# Changing a minibinder against a Moraxella DUF4304 protein

Our target was a DUF4304 domain-containing protein from Moraxella lacunata, and the sequence shown may be just one domain of it. Its binding site spanned strands, loops and helices, mixing aromatic side chains with patches of both charges.

The target sequence: MTPKEIFIQGCQTIASQFPDFKATRQGRTLSRKSQNHLLEFSISFETSRRNYSGSVTIMPYIAICPTKAFKEQLSSYQLLDDDLCFYSNHLGYINPRQEYYEWNLAGASFHHSVDEISKQIKQYVLPIFELFENPQSAIEFLINHGTKFHAHIKTLDYSPVYFILGLGTKAQINEFIIHYIKSSGYKGKFIRAYQTLKALPKEHIAATSSSFVGEIILKDMIINDIDMTF

The starting design, an 80-residue minibinder: DEVKPNRIMRRFIMFLLQHYLDRASSDDDGDDDGDDDDEEEVRKLKRELMREIEDFLDSDDISEDDEKEFKKILKELRKQ

The two are predicted to dock like this:
């Protein structure tokens, strides 16, 4: 089998274990919509163009993104990110290792890698998707824990603020951002950036370059007249 | 409707890049808590970011525009 055929076989073998998900791109993408049709849950498998018979790389990524129906709920807002996503991550930063990792599908590694990836999706990824099935439960989790969906997760993501923008209250948006600021260590940068951006005409805010992670949140809130309380 | 090839990977790499750039310039924060553990975490983040970029550049469906852009980014990271 060629390296590409081995990769596709790996993707299809993993996909066979998740029948609730639609497999596209020959198994490279698994997706389903949430029960309320507002979210798309996806898992994608990436590979190298430099694979050979001894090394066939598979790199699993996950995302929670708005559907068209959700984007309609945001249609009154002017948001700077035109490729909006509520959460995305590499499987290695969701599992207990908390580090970049790539699996090998070549030779004797095939079955172990497929089994390990499938097990980790079931154990660590599907519970995250399930949390988002109930918007109010998800919002309550996010404002209290951010994106630390498992006790071992060290990374933070500001992107769920847009999920709360669509389905929550302004108070809940503020609670999430306060939690993110406190946990991120960016408090001073956030306060200074907010004061600087708020002094600008709204039409100039989009043209400024972002100088730190999460600054786009401040821009979107100011542009859309959502007052922030730090 | 269809997930674009490597869209999620690209998005995650851009997120990591922004995190790294912010952490590498954290002295702009006004807090002078230059802990040795913080320097170690920045080095680890840089290594993880460079590995992700290298894998993206080797991705089987990378566009020519992305290849050009990320080769430049990787070159700049190696200078640091």
């Amino acid at each position: 089998m060629t390296p590409k055929e081995i990769f596709i076989q790996g993707c299809q073998t993993i996909a066979s274990q998740f029948p609730d998900f639609k497999a596209t791109r020959q198994g490279r993408t698994l997706s389903r919509k949430s029960q309320n049709h507002l979210l798309e849950f996806s898992i994608s498998f990436e590979t190298s163009r430099r694979n050979y018979s001894g090394s066939v790389t598979i790199m699993p990524y996950i995302a929670i993104c708005p559907t068209k129906a959700f984007k309609e709920q945001l249609s009154s807002y002017q948001l700077l990110d035109d490729d909006l996503c509520f959460y995305s991550n590499h499987l290695g930063y969701i599992n207990p290792r908390q580090e970049y990792y790539e699996w090998n599908l070549a030779g004797a590694s095939f079955h172990h890698s497929v089994d390990e990836i499938s097990k980790q999706i079931k154990q660590y990824v599907l519970p995250i998707f399930e949390l988002f099935e109930n918007p109010q439960s998800a919002i309550e989790f996010l404002i209290n824990h951010g994106t630390k969906f498992h006790a071992h997760i060290k990374t933070l993501d500001y992107s769920p603020v847009y999920f709360i923008l669509g389905l929550g209250t302004k108070a809940q948006i503020n609670e999430f951002i306060i939690h993110y600021i406190k946990s991120s260590g960016y408090k001073g940068k956030f306060i200074r950036a907010y004061q600087t951006l708020k002094a600008l005409p709204k039409e100039h805010i989009a043209a400024t370059s972002s100088s730190f992670v999460g600054e786009i949140i401040l821009k979107d809130m100011i542009i859309n007249d959502i007052d922030m309380t730090f | 409707d269809e997930v674009k090839p490597n869209r999620i990977m690209r998005r995650f790499i851009m997120f990591l890049l922004q995190h790294y750039l912010d952490r590498a310039s954290s002295d702009d924060d006004g807090d002078d808590d230059g802990d040795d553990d913080d320097e170690e975490e920045v080095r680890k983040l840089k290594r993880e970011l460079m590995r992700e970029i290298e894998d993206f550049l080797d991705s089987d469906d990378i566009s020519e525009d992305d290849e050009k852009e990320f080769k430049k980014i990787l070159k700049e990271l190696r200078k640091q």

Every structure and binding effect you will meet here was computed, and none was measured. Each candidate was made from the working design, the best so far, and compared with it.

## Arg7→Asn + Asp22→Tyr

We began in the binder's first helix. Arg7 formed a salt bridge with target Asp83, while Asp22 touched target Tyr186, Lys189 and Phe212. This candidate was expected to be a weaker binder, and it was dropped. Its placement on the target was too uncertain to assign new contacts. Losing charge pairs may have mattered, but the two changes could not be separated.

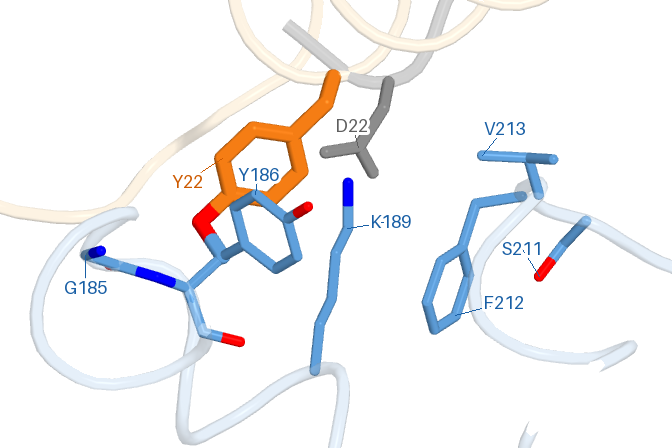
Asp22→Tyr near target Tyr186, Lys189 and Phe212, with the old side chain gray, the new one orange and target residues blue. The close-ups each come from a single predicted structure, whose polar contacts are dashed; only those that persist from model to model count as bonds in the text.

## Glu52→Asn

In the second helix, Glu52 hydrogen-bonded to target Tyr61 and lay against target Tyr100. With asparagine there, predicted binding was improved, and this became the working design. Asn52 stayed against Tyr100 but bonded to target Tyr93 instead. A shorter, neutral amide may have suited this tyrosine cluster, especially with the acidic target Glu99 and Glu102 in the area.

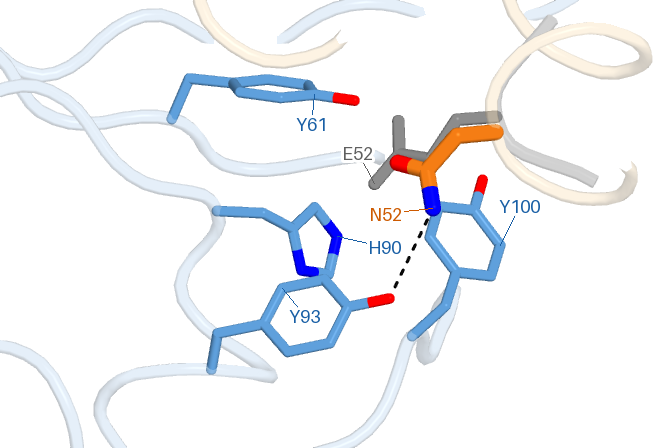
Glu52→Asn among target Tyr61, Tyr93 and Tyr100.

## Met9→Gln + Ser26→Ala

Met9, in the first helix, rested on target Glu46, Met59 and Tyr61, while Ser26, in the following loop, had no lasting partner. Predicted binding was essentially unchanged, so neither change was kept. Gln9 gave up Met59 but hydrogen-bonded to Tyr61, perhaps an even trade. Ala26 found no lasting partner either.

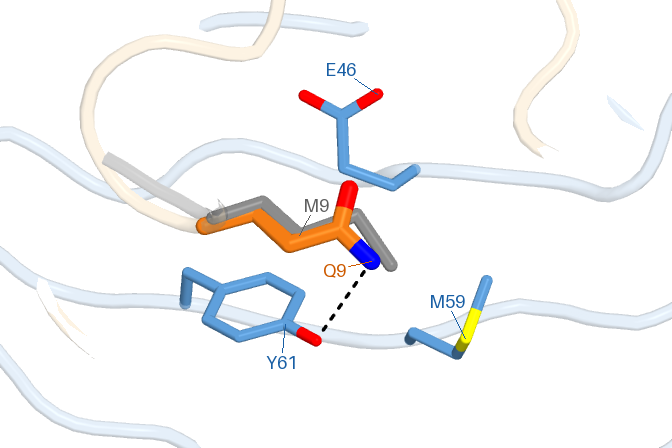
Met9→Gln beside target Glu46, Met59 and Tyr61.

## Asp60→Ala

Asp60, in the loop after the second helix, formed a salt bridge with target Arg28 and a backbone hydrogen bond with target Thr47. It also sat near the like-charged target Glu46. Predicted affinity was lower with alanine, and Asp60 stayed. The backbone bond survived, but the salt bridge went. That attraction apparently outweighed any repulsion from Glu46.

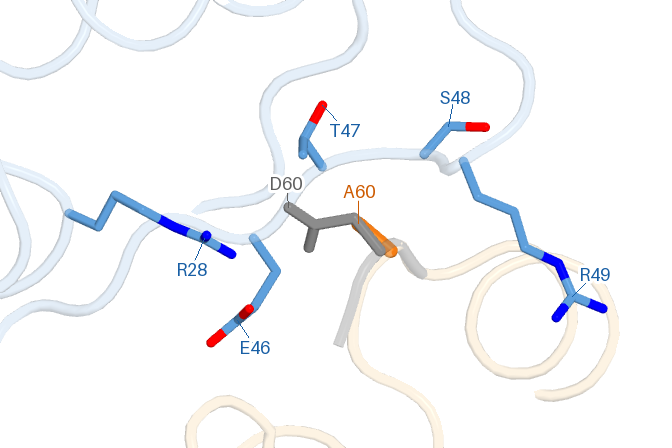
Asp60→Ala near target Arg28, Glu46 and Thr47.

## Asp58→His + Asp60→Asn

Asp58, ending the second helix, paired with target Arg50 and bonded backbone to backbone with target Arg49. Asp60 paired with target Arg28. The candidate was predicted to bind more weakly and was set aside. Both backbone bonds remained, and His58 hydrogen-bonded to Arg50, but both salt bridges vanished. Polarity alone seemed a poor substitute for negative charge among these arginines.

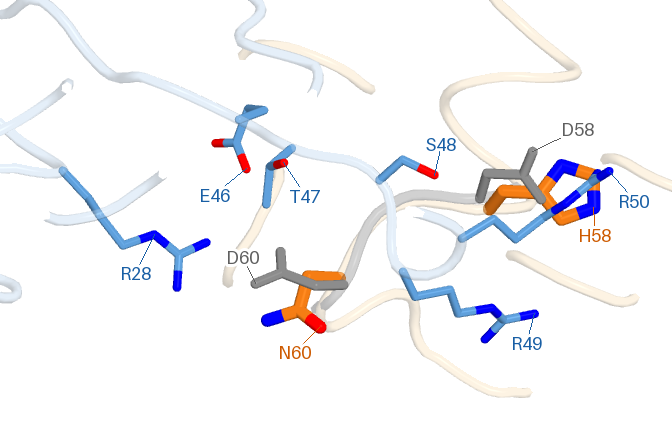
Asp58→His + Asp60→Asn near target Arg28, Arg49 and Arg50.

## Arg11→Met

From the first helix, Arg11 made a salt bridge with target Asp81 and hydrogen bonds to the backbone of target Asp83 and Cys85. Predicted binding was greatly reduced, so arginine stayed. Met11 touched target Cys85 and Ser88, and the binder shifted position. Methionine offers reach without arginine's charge or hydrogen-bond donors, which this acidic loop probably needed.

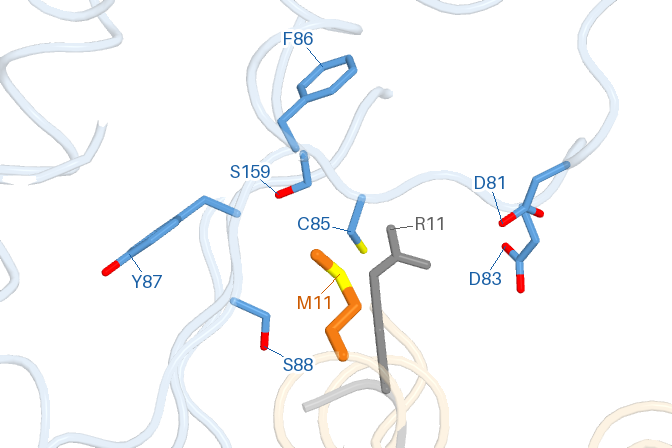
Arg11→Met near target Asp81, Asp83, Cys85 and Ser88.

## Met9→Leu + Asp22→Val

Back along that helix, Met9 touched target Glu46, Met59 and Tyr61. Asp22 lay against target Tyr186 and Phe212 and paired with target Lys189. Predicted affinity was lower, and the pair was discarded. The binder moved, leaving Leu9 with only Tyr61 and Val22 with only Tyr186. Either branched side chain might have fitted less well.

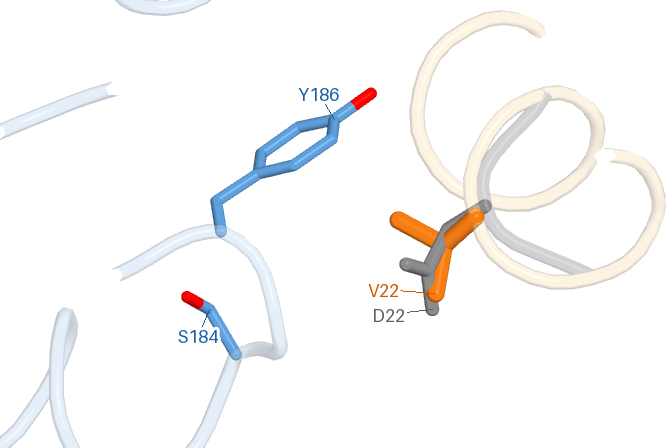
Asp22→Val near target Ser184 and Tyr186, with the old binder laid onto the new pose.

## Arg7→Thr + Asp60→Ala

Arg7 paired with target Asp83 and bonded to the backbone of target Leu84, while loop residue Asp60 held target Arg28 and Thr47. This candidate was expected to be a much weaker binder and went no further. Thr7 merely touched Asp83, and Ala60 only grazed target Arg49. Since Asp60→Ala alone had cost less, losing Arg7 probably added to the damage.

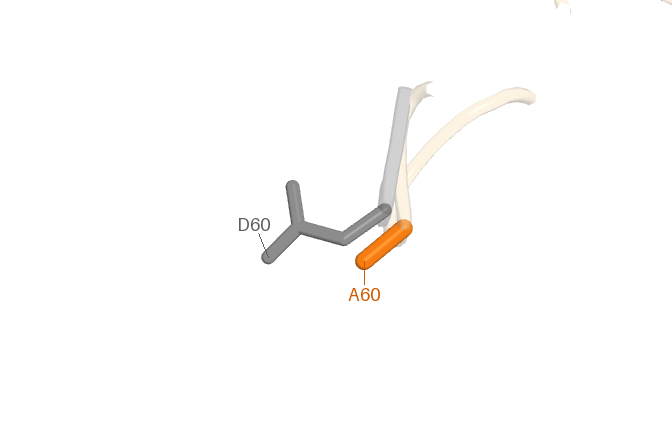
Asp60→Ala with the old binder laid onto the new pose and no target residue close enough to draw.

## Phe15→Lys + Ser26→Ala

Phe15, in the first helix, only brushed target Leu156, Asp157 and Val213, and Ser26 still had no steady partner. The candidate was predicted to bind more tightly, and both changes entered the working design. Lys15 formed a salt bridge with Asp157 and a hydrogen bond with target Ser88, while Ala26 settled against target Tyr186. An amine plausibly suited this polar spot better than a loosely seated ring, although neither change was tried alone.

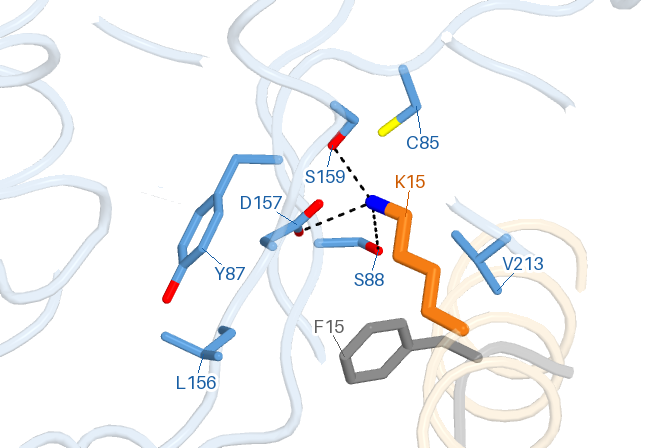
Phe15→Lys near target Ser88, Leu156, Asp157 and Val213.

## Asp58→Gly + Asp60→Ala

Around the end of the second helix, Asp58 now hydrogen-bonded to target Ser48 as well as pairing with target Arg50. Asp60 still paired with target Arg28. Predicted affinity was far lower, and both aspartates stayed. The backbone bonds to target Thr47 and Arg49 persisted, but both salt bridges disappeared and the binder shifted. Backbone pairing evidently could not compensate.

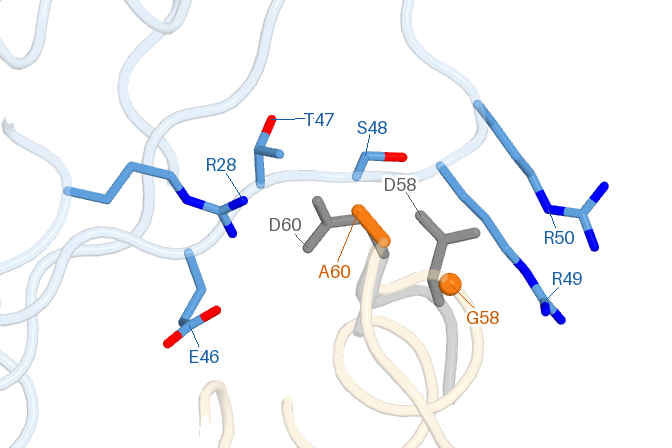
Asp58→Gly + Asp60→Ala near target Arg28, Thr47, Arg49 and Arg50.

## Arg23→Leu + Asp58→Gly

Arg23, late in the first helix, lay against target Gly185 and Tyr186, while Asp58 engaged target Ser48, Arg49 and Arg50. Predicted binding was sharply reduced, so the working design stood. Leu23 scarcely reached Tyr186, and Gly58 kept only its backbone bond to Arg49. Either loss could have contributed, and glycine may also have loosened the helix end.

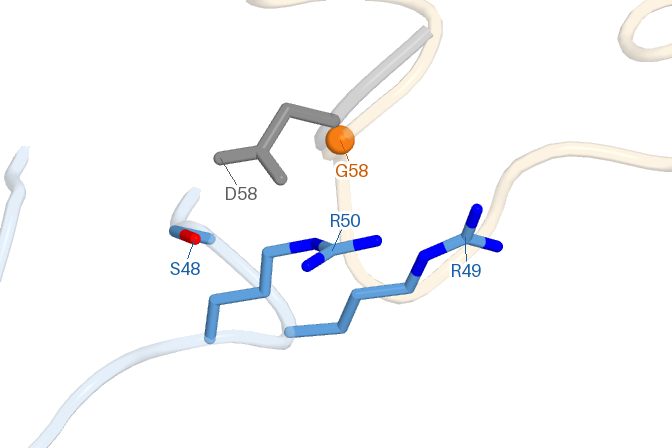
Asp58→Gly beside target Ser48, Arg49 and Arg50.

## Asp22→Tyr

In this working design, Asp22 nestled against target Tyr186, Phe212 and Val213, hydrogen-bonding to the backbone of Val213. With tyrosine, the candidate was predicted to bind much more weakly and was dropped. Tyr22 bonded to the backbone of target Gly185 and touched Tyr186, Lys189 and Phe212, but left Val213. The salt bridge between binder Asp27 and target Arg192 also went. The bulky ring may have disturbed its neighbors.

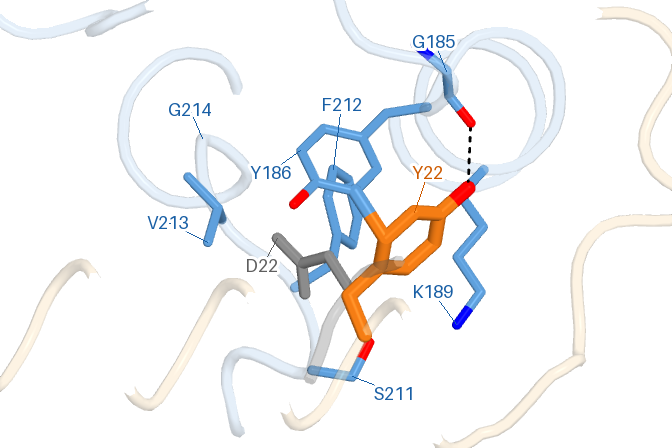
Asp22→Tyr among target Gly185, Tyr186, Lys189, Phe212 and Val213.

## Asp22→Glu + Glu67→Gln

Asp22 again started with its bond to the backbone of target Val213, and Glu67, in the third helix, paired with target Arg49. Predicted affinity was much lower, and neither change was retained. Glu22 bonded to target Tyr186 and lost Val213, while Gln67 barely reached Arg49. The extra length at one position, the lost charge at the other, or both could have been responsible.

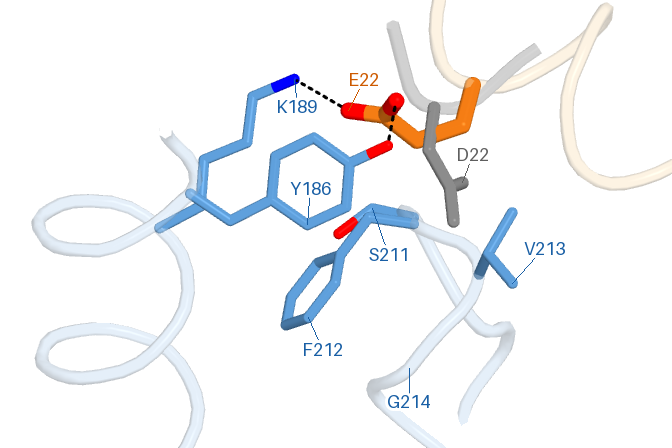
Asp22→Glu near target Tyr186, Phe212 and Val213.

## Gly34→Ile

Gly34 sat in the binder's long acidic loop, with no persistent target contact. The isoleucine version was expected to be a far weaker binder, so glycine stayed. Ile34 made no persistent contact either, and binder Arg23 lost touch with target Gly185. The contacts did little to explain so large an effect. Perhaps the loop needed glycine's backbone freedom.

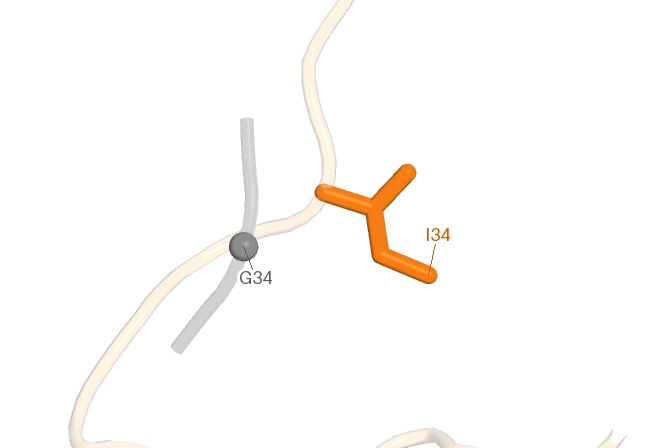
Gly34→Ile, with no target residue close enough to draw.

## Phe12→Tyr + Asn52→Leu

Phe12, in the first helix, rested on target Asn89, His90 and Tyr93. Asn52, in the second, bonded to Tyr93 and touched target Tyr100. Predicted binding was greatly reduced, and the pair was set aside. Tyr12 kept the same partners, while Leu52 kept only Tyr100. Binder Lys15 also lost its bond to target Ser88. The missing amide might explain the result, but so might the added hydroxyl.

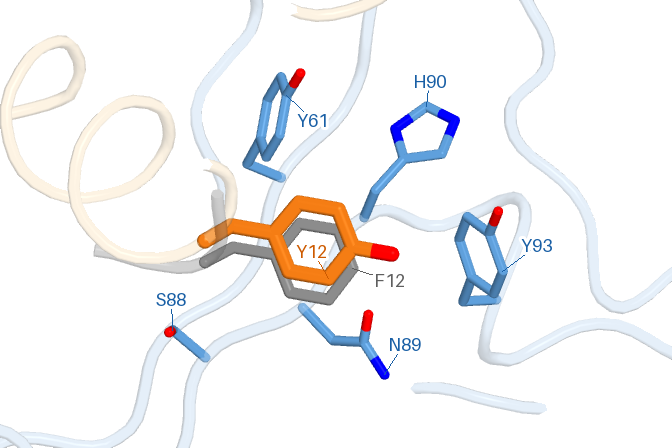
Phe12→Tyr near target Asn89, His90 and Tyr93.

## Asp58→Ser

At the end of the second helix, Asp58 held target Ser48, Arg49 and Arg50. With serine, the candidate was predicted to bind far more weakly, and aspartate stayed. Ser58 kept the backbone bond to Arg49 and hydrogen-bonded to Arg50, but lost the salt bridge and the Ser48 bond. Together with the histidine and glycine candidates, this suggested that the negative charge mattered.

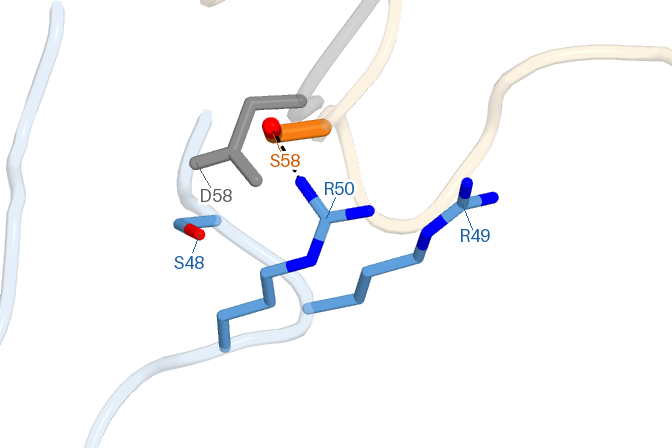
Asp58→Ser beside target Ser48, Arg49 and Arg50.

## The resulting design

The best design overall carried Glu52→Asn + Phe15→Lys + Ser26→Ala. Its interface was modelled with confidence, and it was expected to be a much stronger binder than the start.

Its sequence: DEVKPNRIMRRFIMKLLQHYLDRASADDDGDDDGDDDDEEEVRKLKRELMRNIEDFLDSDDISEDDEKEFKKILKELRKQ

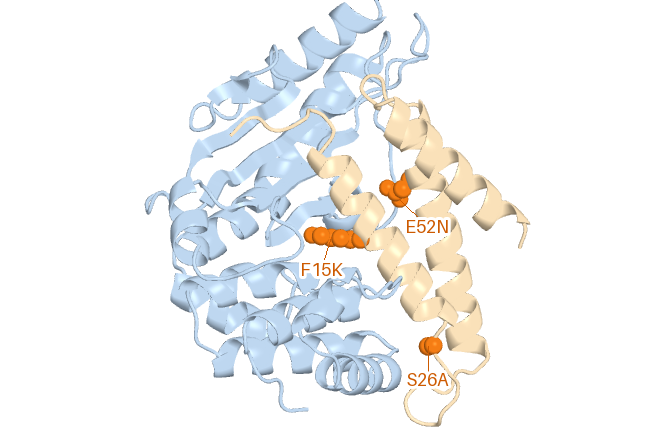
The whole final complex, with the target pale blue, the binder pale orange and side chains that differ from the start as orange spheres.

## What this target wants from a binder

So what did the predictions favor? Along the first helix, they favored positive side chains facing target acids: Arg11 at Asp81 and, with less direct evidence, Arg7 at Asp83 and Lys15 at Asp157. Around the end of the second helix they favored negative ones, with Asp58 at target Arg50 and Asp60 at target Arg28. Binder Asp61 and Glu67 also paired with target arginines, though neither was changed alone.

Between these charged patches, binder Ile8, Met9 and Phe12 supplied nonpolar contact, and the small, neutral Asn52 was preferred beside target Tyr93 and Tyr100. Position 22 fared best as a compact aspartate near target Tyr186 and Val213.

The predictions argued against trading those salt bridges for neutral contacts, enlarging position 22, or putting a bulky, branched residue at Gly34, even though it made no steady contact with the target.